# A nanobody against a bacterial PC4 domain protein

The target is a bacterial transcriptional coactivator p15 (PC4) C-terminal domain-containing protein.

Target sequence: MRAVKILHTKEVKGDEIVEIKIWQVPKSKNPPHGVKYSIAYVKRGKRLVGYDNAEGKGDHRHYRDKEEPYKFNSMQDLLRDFKRDLRELRGGEWDEN

Starting nanobody, numbered sequentially along the chain: QLQLQESGPGLVKPSETLSLTCTVSGGSVSRILSFWGWIRQPPGKGLEWIGHIVLPRYTDYNPSLENRVTISVDTSKNQFSLKLSSVTAADTAVYYCARDVTKNGRFSHRGQGTLVTVSS

Structure prediction before any mutation:
């Protein structure tokens, strides 16, 4: 099975890490939309936000200590939703100085 | 403060390519989690999302335009651009470059806009 990297990047700011991994994959039962991803915000070694669809669980979101199903619509919505969660936790935007 | 400024010809002949550039200042086009894109407003009509790019090269375009649209980034100049080929009078509009632009026409930052008229 062939996966194509769409966006693989990592930024570090002190004790905070944002890591984004997104692939295009063949559409299948898992995932039917053809996008595989693993996106995380980690602070002091603890993941506070995550979005992923690996390991047969389907699209899901981790926020603090909670895990819930996530409705994937697009990479655009995925990144916007992640950016909103970072802003909420940080009290400010990740990509502003 | 982040600012976006459109530049390019205000008049384009039918069948030619509309080409616009957005210059970004007070921030970097290379930042993760940023979408860079274009919207337009034809006279007397609502905003229409054209498309966006997420670095390094993920693009998503309005399906009605996707055969004619290219959005690209020049990180060395801190700019991104729009090319819309085979234009007709229906492409006459005010064009805006924007950050974090969504399919619903929402954005976090936008340029002042530039009118492009398609005329013989």

All structures and binding outcomes here are computed predictions, and none has been measured.

## CDR1 and CDR3

Problem: What does R31→K + I32→R + F35→I do in the binder's CDR1?

Solution: It is predicted to destabilize the complex. Originally, R31 forms a salt bridge with target E11, I32 lies against target T9, E11, V18 and W94, and F35 meets target Q76 and L79. Putting a charge in I32's partly hydrophobic site may be costly, but the variant cannot be placed reliably.

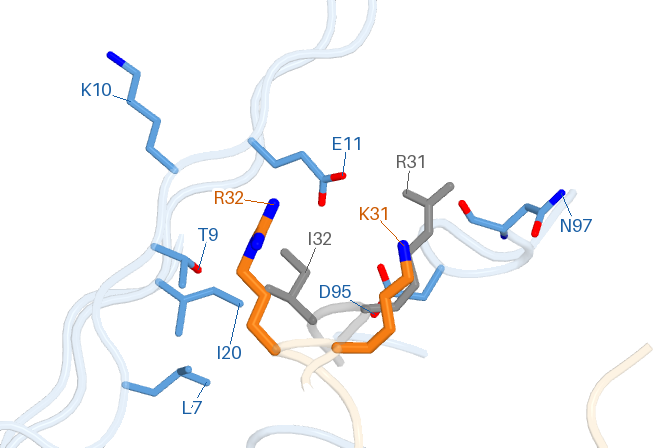
I32→R and R31→K near target T9, E11 and D95, with old side chains gray, new ones orange and target residues blue. Throughout, dashed lines are the polar contacts of just the one model drawn; the text follows the consensus of the predictions, so the two can differ.

Problem: How does CDR1 respond to L33→R alone?

Solution: This mutation is predicted to destabilize the complex. L33 nestles among target I20, F82, K83 and W94. Arginine probably suits neither the hydrophobic groups nor the positive lysine, although its own position is uncertain.

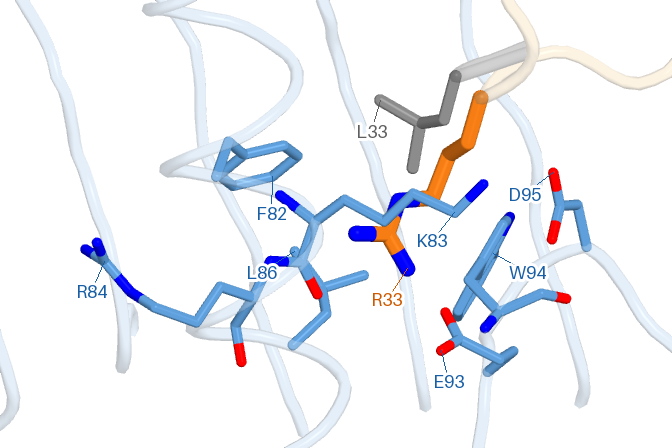
L33→R laid onto the earlier pose, near target F82, K83 and W94.

Problem: What about I32→Y + T102→Q + K103→L, spanning CDR1 and CDR3?

Solution: The predicted complex is destabilized, and its arrangement is unclear. T102 and K103 only graze target R80 and Q76, respectively, whereas I32 is closely surrounded. Crowding by the larger tyrosine is plausible, but this variant does not isolate it.

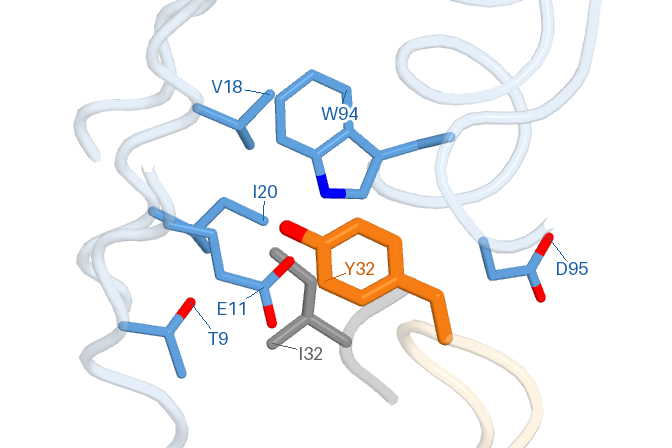
I32→Y beside target T9, E11, V18 and W94.

Problem: What follows from V101→L in CDR3?

Solution: Predicted stability is about unchanged, so the starting design remains the running best. Valine brushes target Q76, and leucine finds no lasting partner, which may explain why its extra carbon matters little. Elsewhere, binder V54 gains target L7 while binder I32 loses target W94.

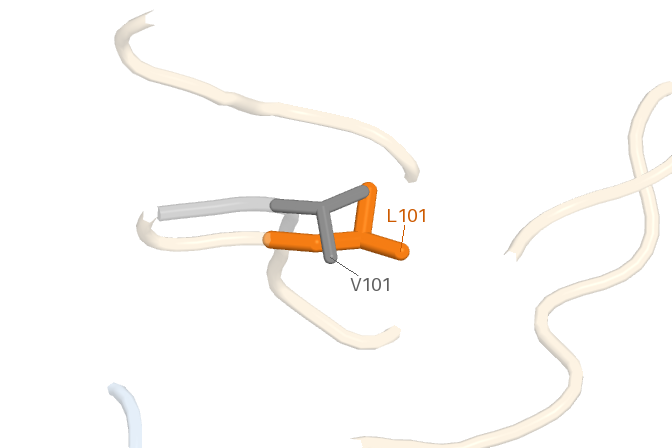
V101→L, with no target residue near enough to draw.

## Around CDR2

Problem: What happens when Y58→F removes a hydroxyl from CDR2?

Solution: The mutation is predicted to stabilize the complex and is carried forward. Tyrosine touches target I6 and M75; phenylalanine keeps both and adds L7, Q76 and L79. A less polar ring seems to settle more readily into this largely hydrophobic patch, even though binder H52 loses its hydrogen bond to target Q76.

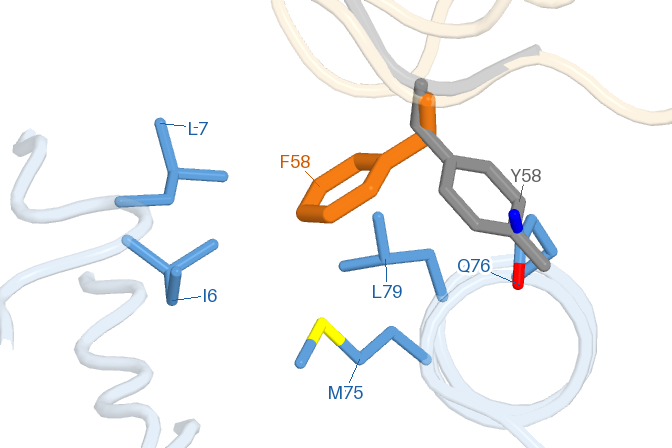
Y58→F near target I6, M75 and L79, with the old binder laid onto the new pose.

Problem: How does P56→N + R57→V + T102→D, across CDR2 and CDR3, compare with this running best?

Solution: The set is predicted to stabilize the complex greatly, and all three mutations stay. Direct contacts do not explain the gain: P56 touches target L7 and R57 skims I6, yet neither replacement holds a steady contact, and D102, like threonine, hardly reaches target R80. Repacking may contribute, since binder I32, L33 and L55 gain target K10, W94 and I20, respectively, though other contacts disappear.

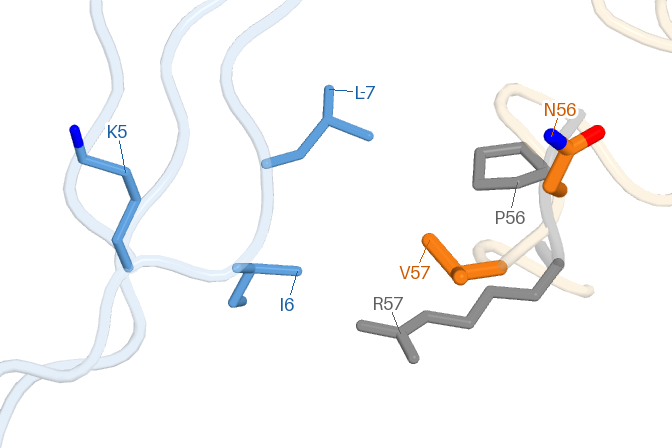
R57→V and P56→N near target K5, I6 and L7.

## The loops facing the target's strands, helix and tail

Problem: What comes of I32→L + V54→T + R99→Y, one mutation in each CDR?

Solution: Together they are predicted to destabilize the complex. L32 retains much of isoleucine's packing, but polar T54 loosens valine's contact with target L79. Y99 offers only a hydrogen bond to target D95, where arginine forms salt bridges with D95 and E96. Binder R31 also loses its bridge to target E11, so lost charge pairing is a likely cost.

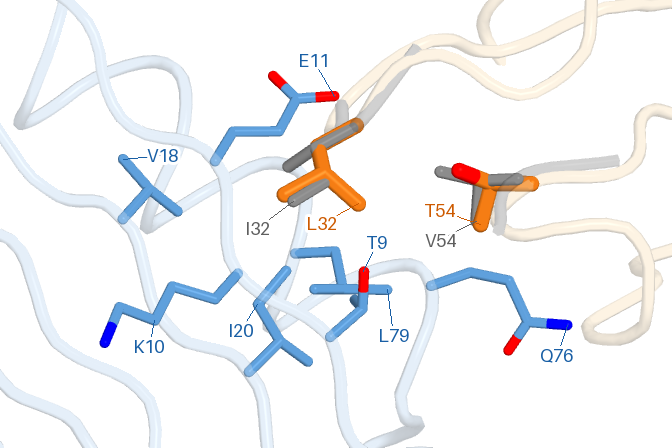
I32→L and V54→T with target E11, V18, Q76 and L79.

Problem: How does F35→L + R99→S, in CDR1 and CDR3, fare?

Solution: Strong destabilization is predicted, with no dependable binding geometry. F35 rests on L79, R80 and K83 of the target's helix, while R99 pairs with its acidic tail. Leucine offers less surface and serine no charge, so either mutation could contribute.

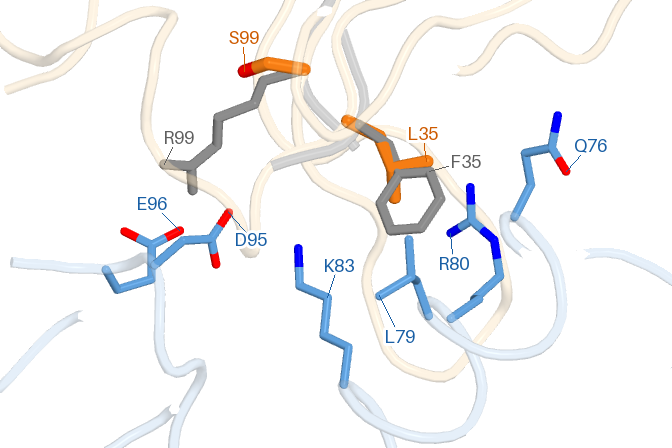
F35→L and R99→S laid onto the earlier pose, near target L79, K83, D95 and E96.

Problem: Suppose the same two loops carry L33→W + S34→H + D102→Q. What then?

Solution: The complex is predicted to be greatly destabilized. In the running best, L33 fits among target L79, F82, K83 and W94, S34 hydrogen-bonds to target D95, and D102 lies at the fringe. Bulky rings may overcrowd CDR1, but the variant's structure is too uncertain to tell.

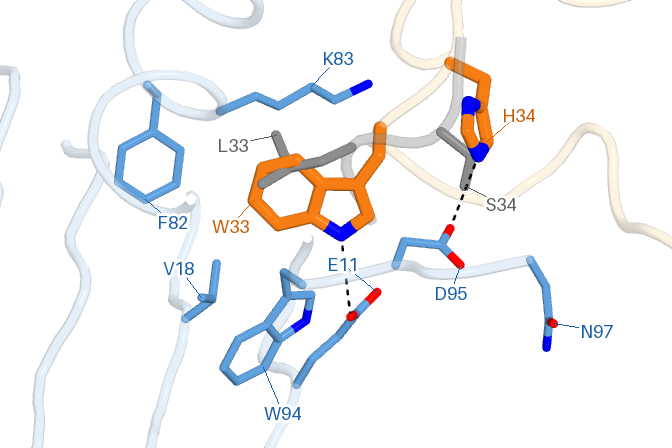
L33→W and S34→H near target F82, K83, W94 and D95.

Problem: What do the smaller side chains of R31→G + L33→A + F58→L do in CDR1 and CDR2?

Solution: They are predicted to destabilize the complex sharply. G31 gives up arginine's salt bridge to target E11 and hydrogen bonds to the backbone of W94 and D95. A33 retains only target K83, and L58 keeps target M75 but loses I22 and Q76. The interface thins in several places, probably with cumulative effect.

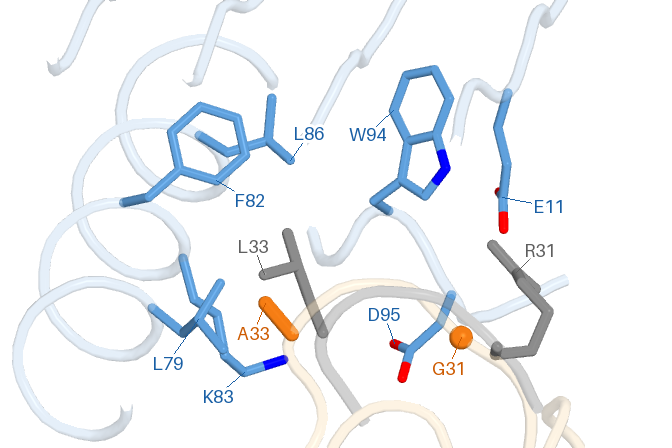
L33→A and R31→G with target E11, F82, K83 and W94.

Problem: What is the effect of L33→V + D100→K, in CDR1 and CDR3?

Solution: A large destabilization is predicted, and no trustworthy pose emerges. Valine may be too short to fill leucine's site. D100 forms a salt bridge with target K83, so lysine could turn attraction into repulsion, although the target's acidic D95 and E96 are also close.

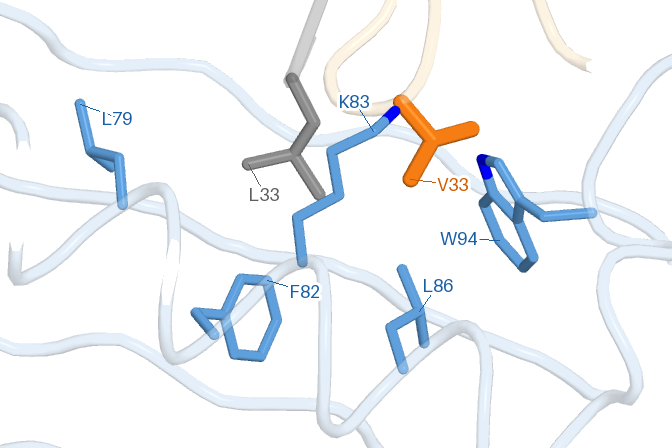
L33→V among target L79, F82, K83 and W94.

Problem: Within CDR3, what does D102→Y + S108→D do?

Solution: The pair is predicted to stabilize the complex and joins the running best. Y102 leans against target R80, which aspartate only brushes, and aromatic rings often pair well with arginine. S108 has no steady partner, while D108 sits near the like charge of target E96. Tyrosine thus seems the likelier contributor, though neither mutation is tested alone.

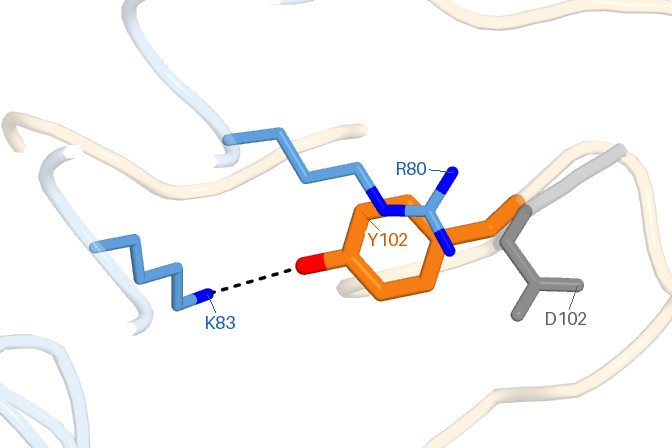
D102→Y beside target R80 and K83.

## The side chains of CDR1 and CDR2

Problem: How does CDR1 take I32→T + L33→P + F35→I?

Solution: This variant is predicted to destabilize the complex severely, and its placement is unresolved. The original residues span the target's strands and helix, with backbone hydrogen bonds from I32 to target E11 and from L33 to target K83. The replacements reduce hydrophobic surface, and proline may distort that backbone.

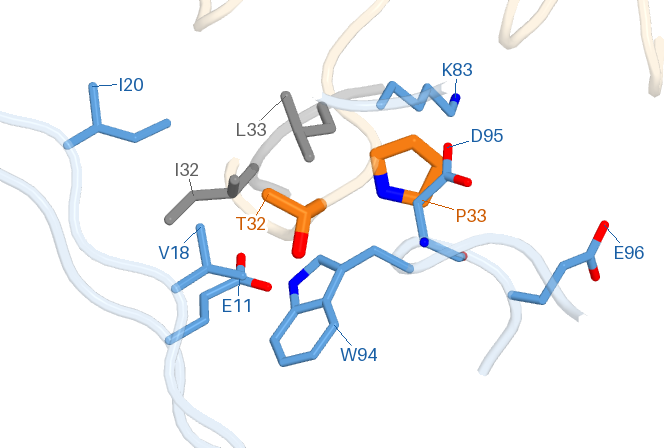
I32→T and L33→P laid onto the earlier pose, near target E11, V18, K83 and W94.

Problem: What happens with I32→N + F58→N, which puts an amide in each of CDR1 and CDR2?

Solution: The prediction is a strongly destabilized complex with no settled geometry. I32 covers target T9, K10, E11 and V18, while F58 covers target I22, M75 and Q76. Small, polar asparagine probably replaces this packing poorly.

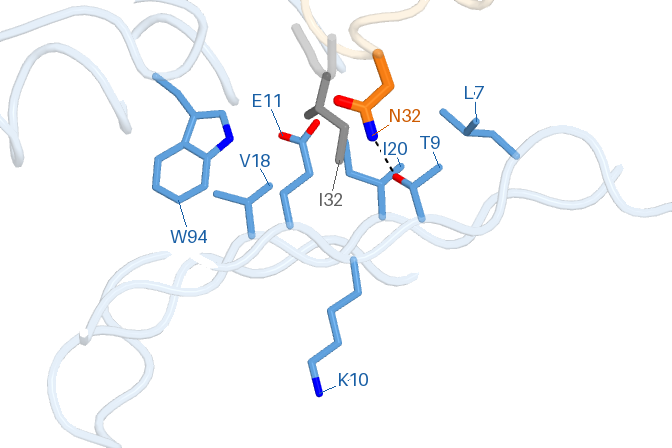
I32→N near target T9, K10, E11 and V18.

Problem: And what of F58→T alone in CDR2?

Solution: It is predicted to destabilize the complex greatly. Threonine touches target Q76 and gains a hydrogen bond to it, but loses the ring's contacts with I22 and M75. The polar bond apparently cannot repay the lost hydrophobic packing.

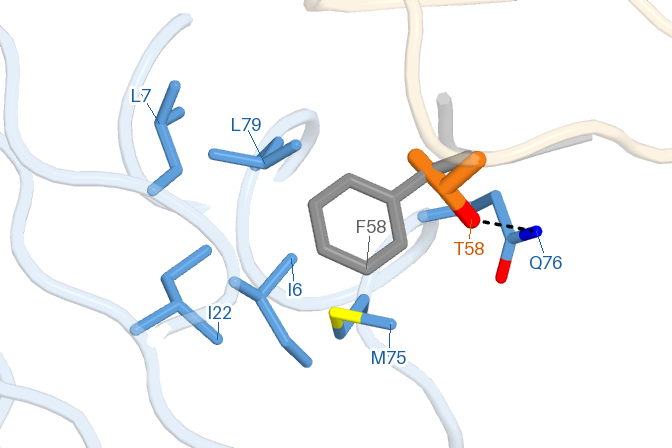
F58→T with target I22, M75 and Q76.

Problem: Where does R31→K + L33→E in CDR1 lead?

Solution: Severe destabilization is predicted, and the new contacts cannot be assigned. Lysine keeps the charge but may not reproduce arginine's hydrogen bonds to the target's tail. Glutamate would bring a charge into leucine's site by target F82 and W94, plausibly the greater cost.

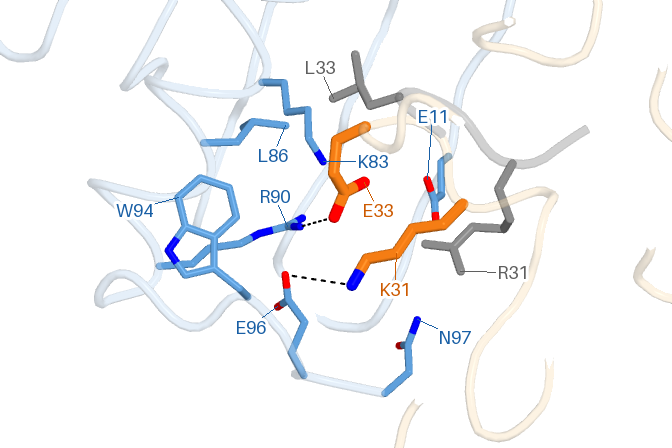
L33→E and R31→K near target E11, K83 and W94.

Problem: What does CDR2's F58→L do by itself?

Solution: The mutation is predicted to destabilize the complex, though less than F58→T. Leucine holds target M75 and Q76 but misses I22. Hydrophobicity appears to supply part of what this site needs, with phenylalanine's reach adding more.

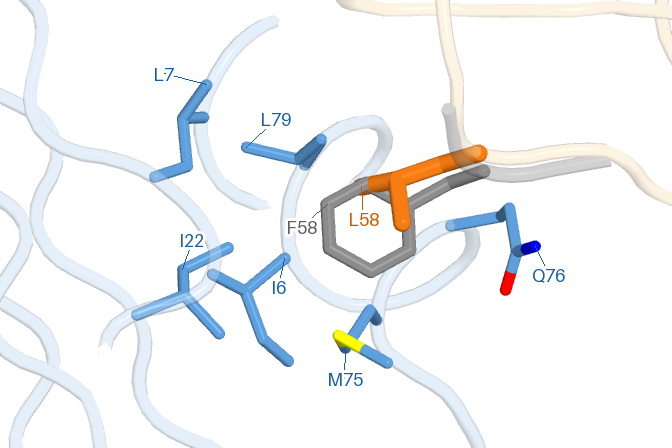
F58→L with target I22, M75 and Q76.

## The whole interface

The best design overall carries P56→N + R57→V + Y58→F + T102→Y + S108→D. Together these mutations are predicted to stabilize the complex greatly relative to the start, and the interface is modelled with confidence.

Final sequence: QLQLQESGPGLVKPSETLSLTCTVSGGSVSRILSFWGWIRQPPGKGLEWIGHIVLNVFTDYNPSLENRVTISVDTSKNQFSLKLSSVTAADTAVYYCARDVYKNGRFDHRGQGTLVTVSS

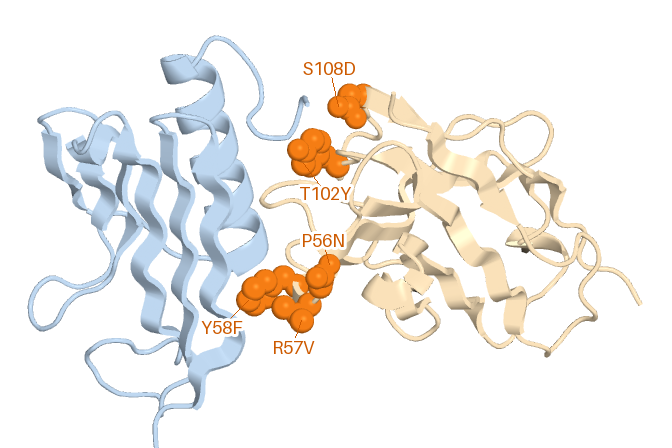
The final complex, with the target pale blue, the binder pale orange and side chains that differ from the start as orange spheres.

The predictions favor a hydrophobic center: binder I32 on the target's strands, L33 between its helix and W94, and F35 along the helix. At binder position 58, phenylalanine outperforms tyrosine, leucine and threonine in single mutations, making it the clearest preference.

Around that center, they favor keeping binder R31 paired with target E11, R99 with D95 and E96, and D100 with K83, plus a small polar S34 beside target D95 and an aromatic Y102 against target R80. These preferences, like those at 32 and 35, rest on combined mutations and are less certain.

The changes to avoid are charge at binder position 33, a small polar residue at 58, and combinations that shrink or crowd CDR1's hydrophobic side chains or remove the surrounding salt bridges.